# Mutating a minibinder against a DUF1874 domain-containing protein

The target, a bacterial DUF1874 domain-containing protein: MTIYISNAFSLSMVPERAIIRTRPVNLPAIARKLGNPVSIVGHADTAAVFSAILGIPIANNRVSISLIPTDTLYVGQLTGGRLPEGATSLPEGFEIRWILVTIEEGK

The starting binder, 69 residues long: SFRFGDYYLFVEKRDGIVTLSIYDENGFLKRFESRESDFPFYAPNAEFEFRYFDGELDVFVNGRFIFRI

Computed backbone of the complex, before any changes:
């Protein structure tokens, strides 16, 4: 069982037969209670911004994963444009939508 | 709008009609329409379910089937 934090979700992360559920979550409110979540954020600027918002270290760690039903994935979806190079905080006009993603095996 | 993997979902509300459209990088894929009274949609608390089977994706919003892509 692993808790992941990501800046994106891809169907490559799930089995060929899966039920995928998403719902909004206030991740900043619970981030410090997650224990040791694994970052799969693939850009340094995004990782720095997530670290600042969540108040926990989020590494730049571009890896491929395959989710299993006991895993939890939190995704931060940035809106407002592309982060400026070297950004370490969320610029004015940008927002992050935090979602929880879970999967079940499909039959 | 809402992004899920390589898909983008857009919602429009006009004249009491709610339209949910889904696109990929190649363009428009599917549209769902309903009266707002029959399909109350509020993006900030919407719950999505995607049933991914053999390259087909069934999309549900708040427990209601929307379309297959």
């Amino acid at each position: 069982m692993t808790i992941y934090i990501s800046n994106a979700f891809s169907l490559s992360m799930v089995p060929e037969r899966a039920i995928i559920r998403t719902r909004p979550v206030n991740l900043p409110a619970i981030a410090r209670k997650l224990g040791n979540p694994v970052s799969i954020v693939g850009h340094a600027d995004t990782a720095a911004v997530f670290s600042a918002i969540l108040g926990i270290p989020i590494a730049n760690n571009r890896v491929s994963i395959s989710l299993i039903p006991t895993d939890t994935l939190y995704v931060g979806q940035l809106t407002g444009g592309r982060l400026p190079e070297g950004a370490t905080s969320l610029p004015e006009g940008f927002e992050i939508r935090w979602i929880l993603v879970t999967i079940e095996e499909g039959k | 709008s809402f992004r899920f993997g390589d898909y983008y979902l857009f919602v429009e509300k006009r004249d009491g009609i709610v339209t949910l459209s889904i696109y990929d990088e190649n363009g428009f894929l599917k549209r769902f329409e309903s009266r707002e009274s029959d399909f109350p949609f509020y993006a900030p608390n919407a719950e999505f379910e995607f049933r991914y089977f053999d390259g087909e994706l069934d999309v549900f919003v708040n427990g209601r089937f929307i379309f297959r892509i």

The site centers on a target strand running from A18 to P24. The binder's fifth strand lies alongside it, with F48, F50 and Y52 making backbone hydrogen bonds to target T22, I20 and A18. Binder E49 and D54 form salt bridges with target R21 and R17. From the binder's first strand, F4 reaches a hydrophobic patch around target F9, L11 and I20.

All structures and outcomes here are computed predictions, with no experimental measurements behind them. Each variant makes one mutation in the binder and is compared with the running best, beginning with the starting design.

## F53K

Q: Good or bad for predicted binding: F53K?

A: Bad. Binder F53, on the fifth strand, rests against target R17 and G106. With lysine there, the binder cannot be placed reliably. Losing the ring and bringing a positive charge near R17 could both contribute.

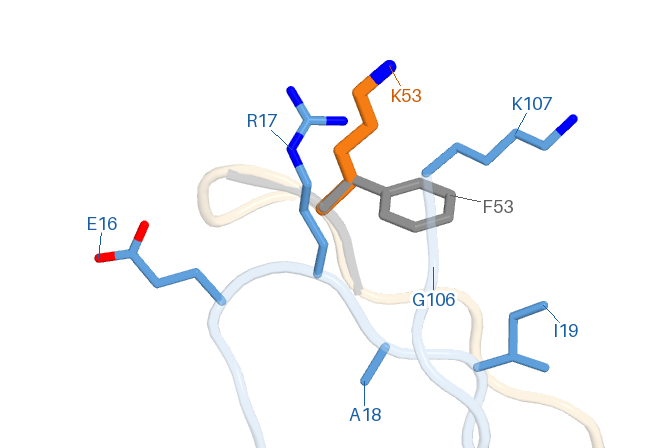
F53K near target R17 and G106, with the old side chain in gray, the new one in orange and target residues in blue. Each close-up shows one of several predicted models, with close polar atoms joined by dashes; the text follows the consensus of the predictions, so the two can differ.

## P44E

Q: How would binding shift if the binder took on P44E?

A: It is predicted to strengthen. This loop position only grazes target P24, whether it holds proline or glutamate, so the contacts do not explain the gain. P44E joins the running best.

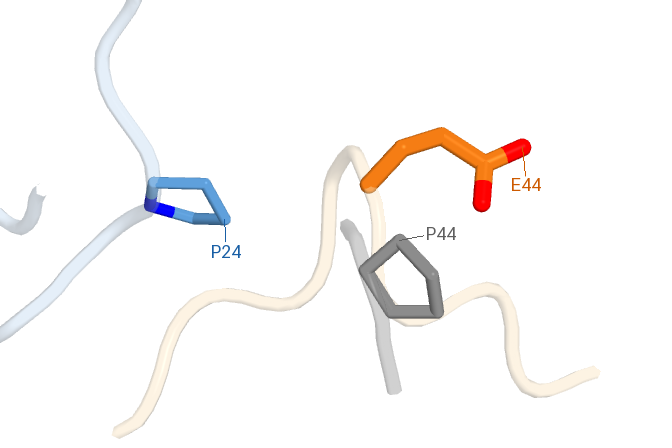
P44E beside target P24.

## F4L

Q: Would you expect F4L to loosen the binder's hold on the target?

A: Yes, the modelled hold loosens sharply. Binder F4 nestles against target F9, L11 and I20, and the leucine variant finds no dependable binding arrangement. Leucine is also hydrophobic, which suggests that this patch needs the size or flat shape of the ring.

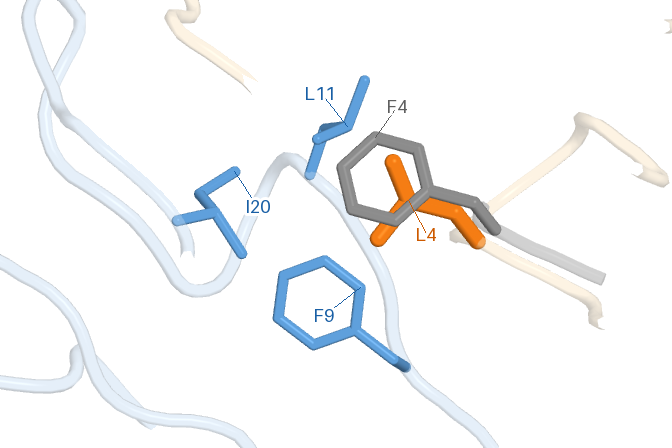
F4L with target F9, L11 and I20.

## A46D

Q: Is predicted binding lower or higher after A46D?

A: Lower. Binder A46 sits in the loop just before the fifth strand, skimming target T22, R23 and P24. Aspartate does the same and gains no salt bridge with R23. The contacts leave the drop unexplained.

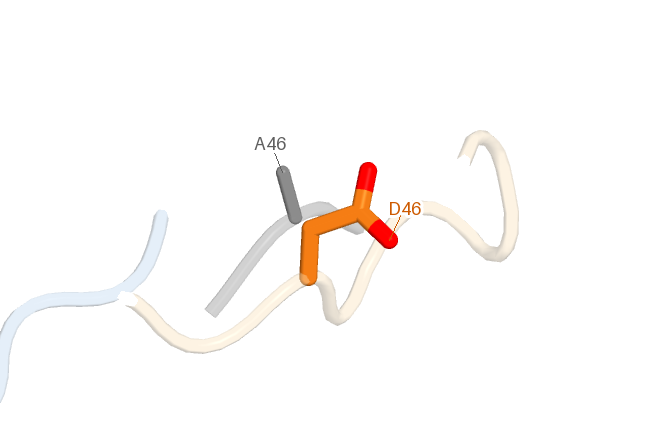
A46D, with no target residue close enough to be drawn.

## F53R

Q: If the F53R variant were built, would it beat the running best at binding?

A: Probably not; it is predicted to fall short. Arginine keeps the phenylalanine's contact with target R17 but loses G106, and it sets one positive charge beside another. Repulsion may add to the cost of removing the ring, as it may with lysine.

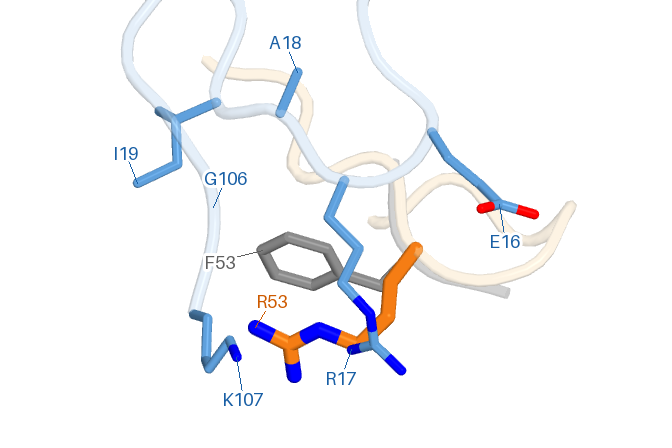
F53R near target R17 and G106.

## A46I

Q: Is A46I good or bad for predicted binding?

A: Very bad. Alanine has only glancing contact with target T22, R23 and P24, yet isoleucine leaves the complex without a trustworthy model. Since aspartate also hurts, this binder loop may have little tolerance for anything larger than alanine.

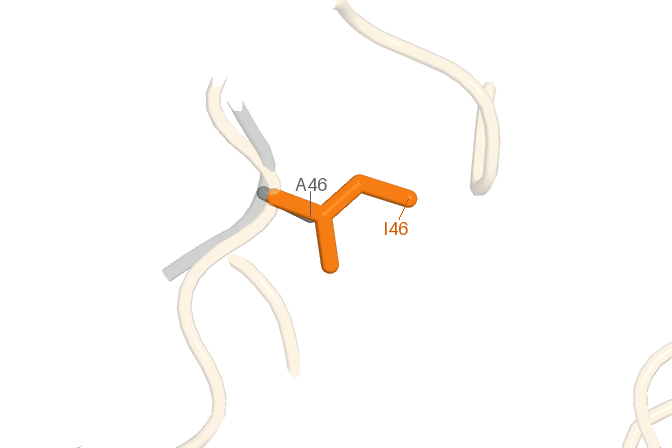
A46I, with no target residue within drawing range.

## F50L

Q: How would binding change with F50L?

A: It is expected to weaken greatly. Binder F50 lies in the middle of the paired strand, bonding to the backbone of target I20 while its ring covers I20 and T22. Leucine could in principle keep the backbone bond, but the variant has no convincing placement. The ring's broad surface is probably what goes missing.

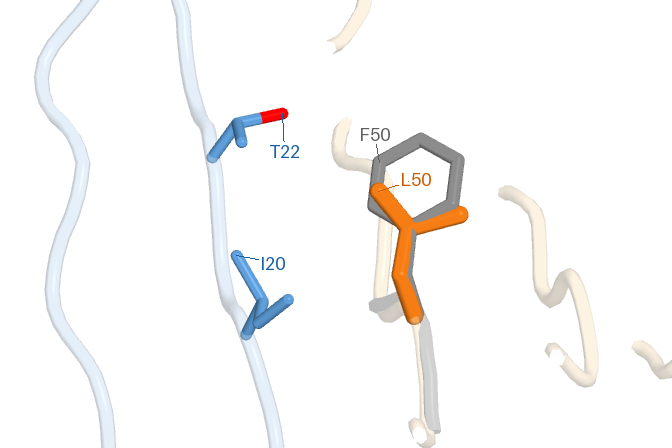
F50L against target I20 and T22.

## S1K

Q: Would you expect S1K to loosen the binder's grip?

A: Yes, the predicted grip loosens. The binder's first residue just brushes target R97, both before and after. A lysine near an arginine could be unfavorable, but the contacts show no clear cause.

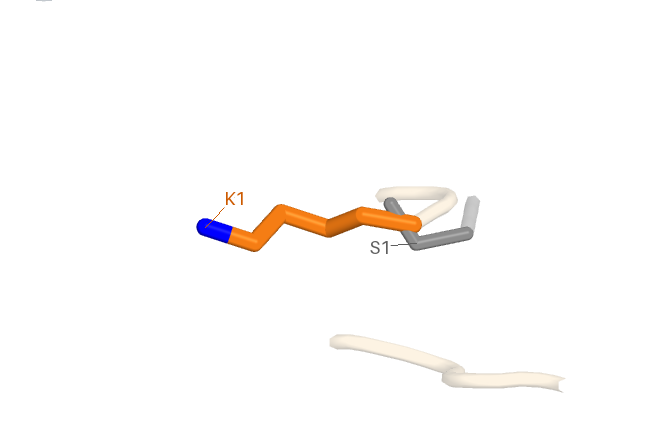
S1K, with no target residue near enough to show.

## F53L

Q: Is computed binding lower or higher after F53L?

A: Lower. Leucine gives up the ring's packing against target R17 and only skims G106 and K107. Binder F50 also loses its contact with target T22. An uncharged replacement falls short just as the positive ones do, so the common problem is probably the missing ring.

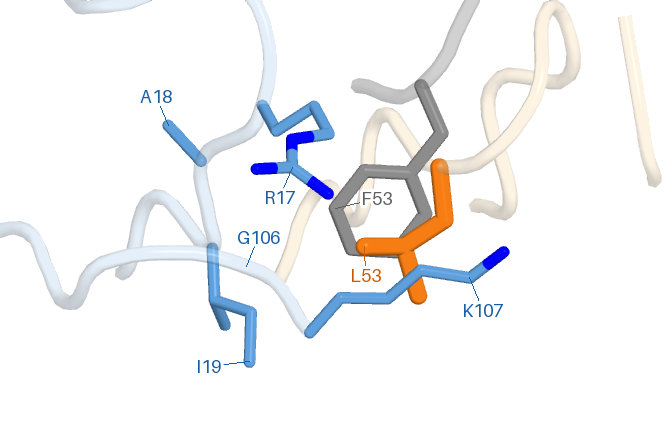
F53L near target R17, G106 and K107.

## G5D

Q: Assuming the G5D variant were built, would it outdo the running best?

A: Most likely, yes: predicted binding improves. Glycine, in the loop after the binder's first strand, hardly reaches target F9. Aspartate makes a backbone hydrogen bond with F9, rests against target S10, and hydrogen-bonds to both S10 and the backbone of L11.

Nearby, binder F2 gains packing against target F9, while binder F4 loses contact with target I20. A short carboxylate is a good acceptor for hydroxyl and backbone NH groups, which plausibly explains why it suits this target loop. G5D is carried forward with P44E.

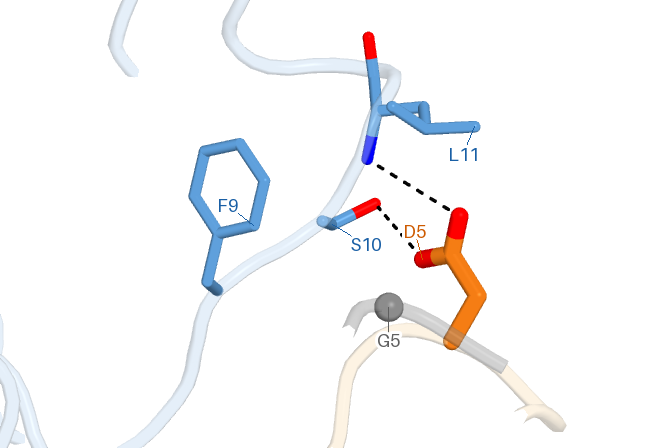
G5D beside target F9, S10 and L11.

## R3W

Q: Good or bad for modelled binding: R3W?

A: Neither; it stays about the same. Tryptophan keeps this first-strand position's backbone hydrogen bond to target Q77 and adds packing there, but binder D5 loses its backbone bond with target F9. The gain and loss may cancel. The running best keeps R3.

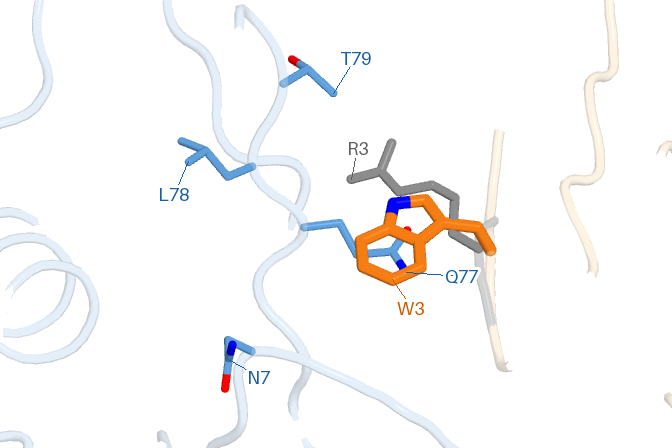
R3W with target N7, Q77, L78 and T79.

## F2N

Q: How would binding shift if the binder took on F2N?

A: It is predicted to weaken severely. In the running best, this first-strand ring sits among target F9, T22, Q77 and I99. With asparagine, the binder's position becomes uncertain. A small polar amide is probably a poor filler for this partly hydrophobic surface.

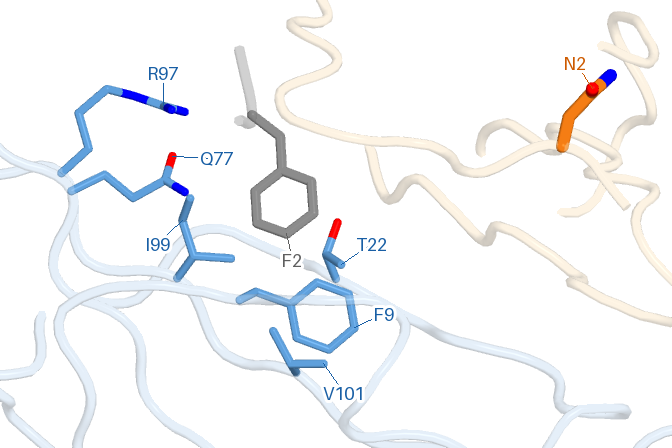
F2N laid onto the earlier design's pose, among target F9, T22, Q77 and I99.

## E44L

Q: Would you expect E44L to loosen the binder's hold?

A: No, the predicted hold is essentially unchanged. Leucine grazes target P24 as glutamate does, and elsewhere binder D54 comes close to the similarly charged target E16. Because leucine serves about as well, the earlier gain may owe more to removing proline than to adding a charge. E44 stays.

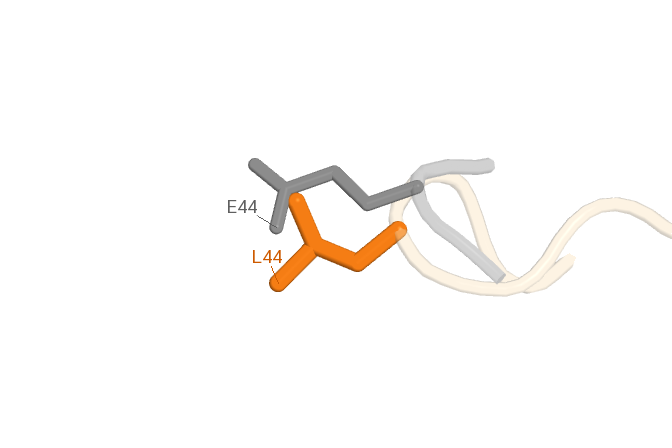
E44L, with no target residue close enough to appear.

## F50Y

Q: Is predicted binding lower or higher after F50Y?

A: Much higher. Tyrosine preserves the backbone bond with target I20 and the packing over I20 and T22. Further along the strand, binder F53 gains contact with target A18, while binder Y52 loses contact with target E16.

Together with the leucine result, this suggests that the position needs an aromatic ring. The added hydroxyl shows no hydrogen bond to the target, so the contacts do not fully explain a gain this large. F50Y joins P44E and G5D in the running best.

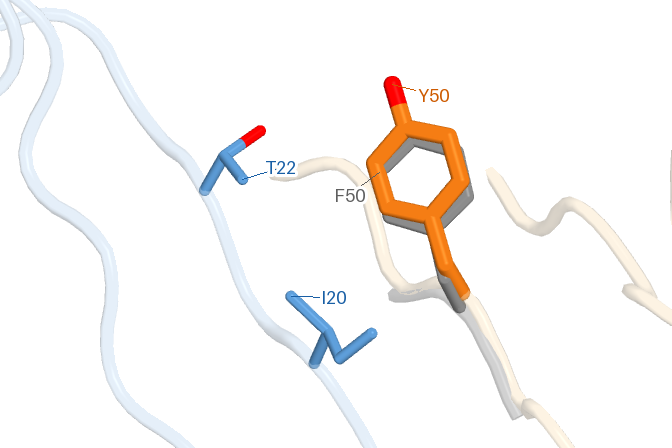
F50Y against target I20 and T22.

## R3W alongside Y50

Q: If R3W were built into this running best, would it bind better?

A: Probably not; this time it is predicted to fall short. Binder R3 now hydrogen-bonds to the backbone of target L78, in addition to its bond with Q77. Tryptophan spreads over target Q77, L78 and T79 but gives up the L78 bond, and binder D5 again loses its backbone bond with target F9. The same mutation may cost more now because the arginine is doing more.

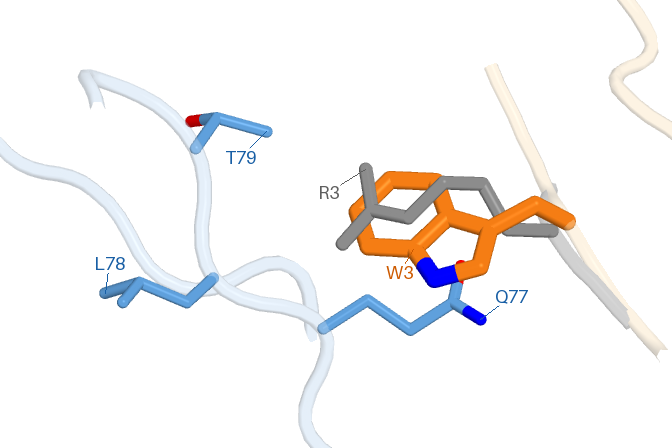
R3W with target Q77, L78 and T79.

## Y52R

Q: Is Y52R good or bad for computed binding?

A: Very bad. On the fifth strand, binder Y52 leans on target L11 and V14. Arginine keeps the backbone bond with target A18, hydrogen-bonds to the backbones of L11, V14 and P15, and lies along V14, P15 and E16. However, the packing against L11 disappears, and binder F53 loses target A18 and G106. The new polar contacts apparently cannot repay the lost aromatic packing.

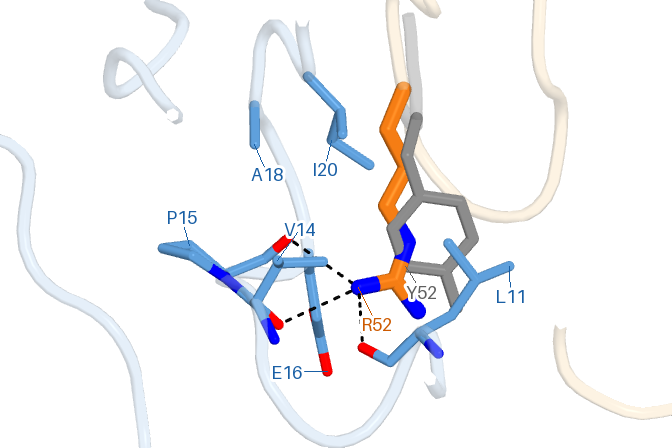
Y52R among target L11, V14, P15, E16 and A18.

## R51I

Q: How would binding respond to R51I?

A: It is expected to weaken greatly. Binder R51 lies across target I19, whereas isoleucine scarcely reaches A18 and I19. Binder Y52 regains contact with target E16, but binder F53 loses A18 and G106. Arginine's long hydrocarbon stem may provide a reach that a shorter, branched side chain lacks, even a hydrophobic one.

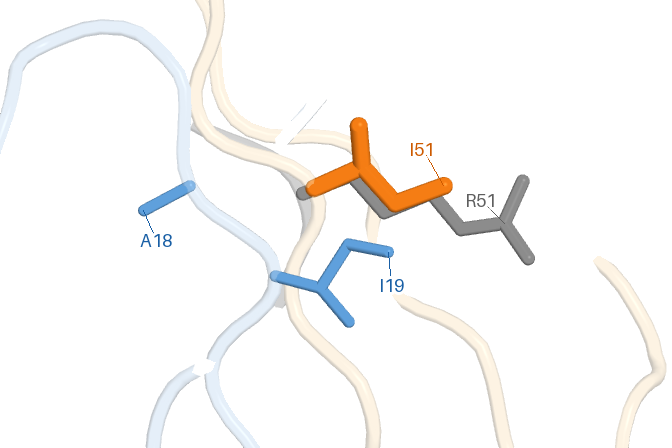
R51I beside target A18 and I19.

## F39Y

Q: Would you expect F39Y to loosen the binder's hold?

A: Yes, it loosens in the prediction. Neither residue makes lasting contact with the target from this binder loop, so the interface offers no explanation. An effect on the binder's own shape is possible.

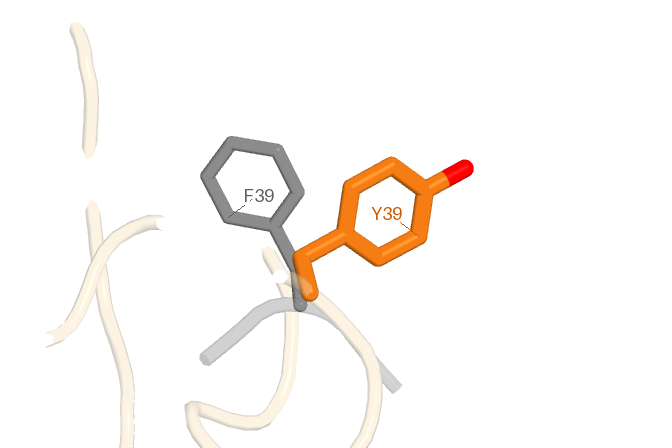
F39Y, with no target residue near enough to draw.

## E47D

Q: Is modelled binding lower or higher after E47D?

A: Lower. At the start of the binder's fifth strand, both acids touch target T22 and R23 only lightly. The visible change is at binder E49, which stops packing against target R21. Aspartate generally favors strands less than glutamate does and may unsettle this stretch.

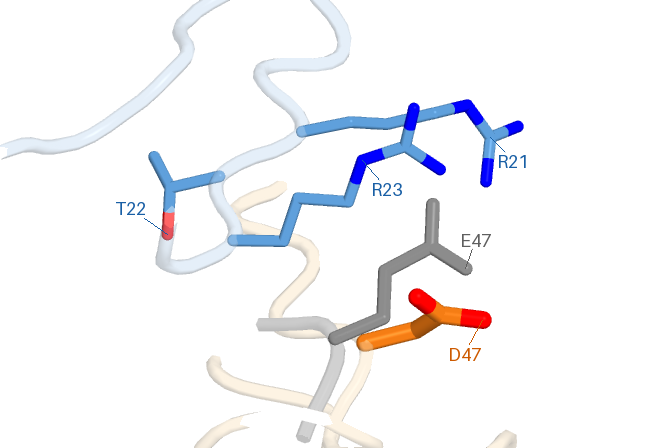
E47D near target R21, T22 and R23.

## The final design: G5D, P44E and F50Y

The best design overall is the one reached with F50Y. It is predicted to bind far better than the start, and its interface is modelled with confidence.

Its sequence: SFRFDDYYLFVEKRDGIVTLSIYDENGFLKRFESRESDFPFYAENAEFEYRYFDGELDVFVNGRFIFRI

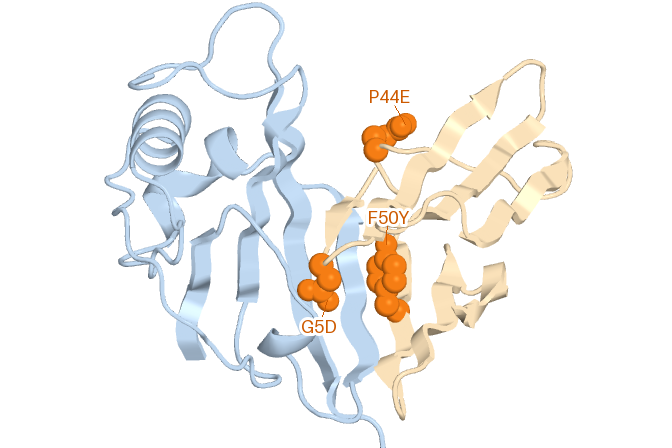
The final complex, with the target in pale blue, the binder in pale orange and the side chains from G5D, P44E and F50Y as orange spheres.

## What this target wants from a binder

The predictions favor a binder strand that pairs with the backbone of target A18, I20 and T22 and carries aromatic side chains. Tyrosine is the best residue tried at binder position 50, over target I20 and T22. Binder Y52 covers target L11 and V14, and binder F53 meets target R17, A18 and G106. The long R51 side chain is preferred over isoleucine against target I19. Binder E49 and D54 retain salt bridges to target R21 and R17, although no variant tests them directly.

On the binder's first strand, the predictions favor rings at positions 2 and 4, around target F9. In the final setting, arginine is preferred over tryptophan at position 3, and aspartate at position 5 supplies hydrogen bonds to the target's F9 to L11 loop. At the fringe, binder position 44 does better with glutamate than proline, with leucine about equal to glutamate, and position 46 does best as alanine.

The changes to avoid most, by these predictions, are replacing the rings at binder positions 2, 4, 50 and 52, and placing isoleucine at 46 or 51. Lysine, arginine and leucine at 53 are also disfavored, as are S1K, F39Y, A46D and E47D, despite their making little or no contact with the target. Above all, the predictions favor adding hydrogen bonds where the aromatic rings can stay in place.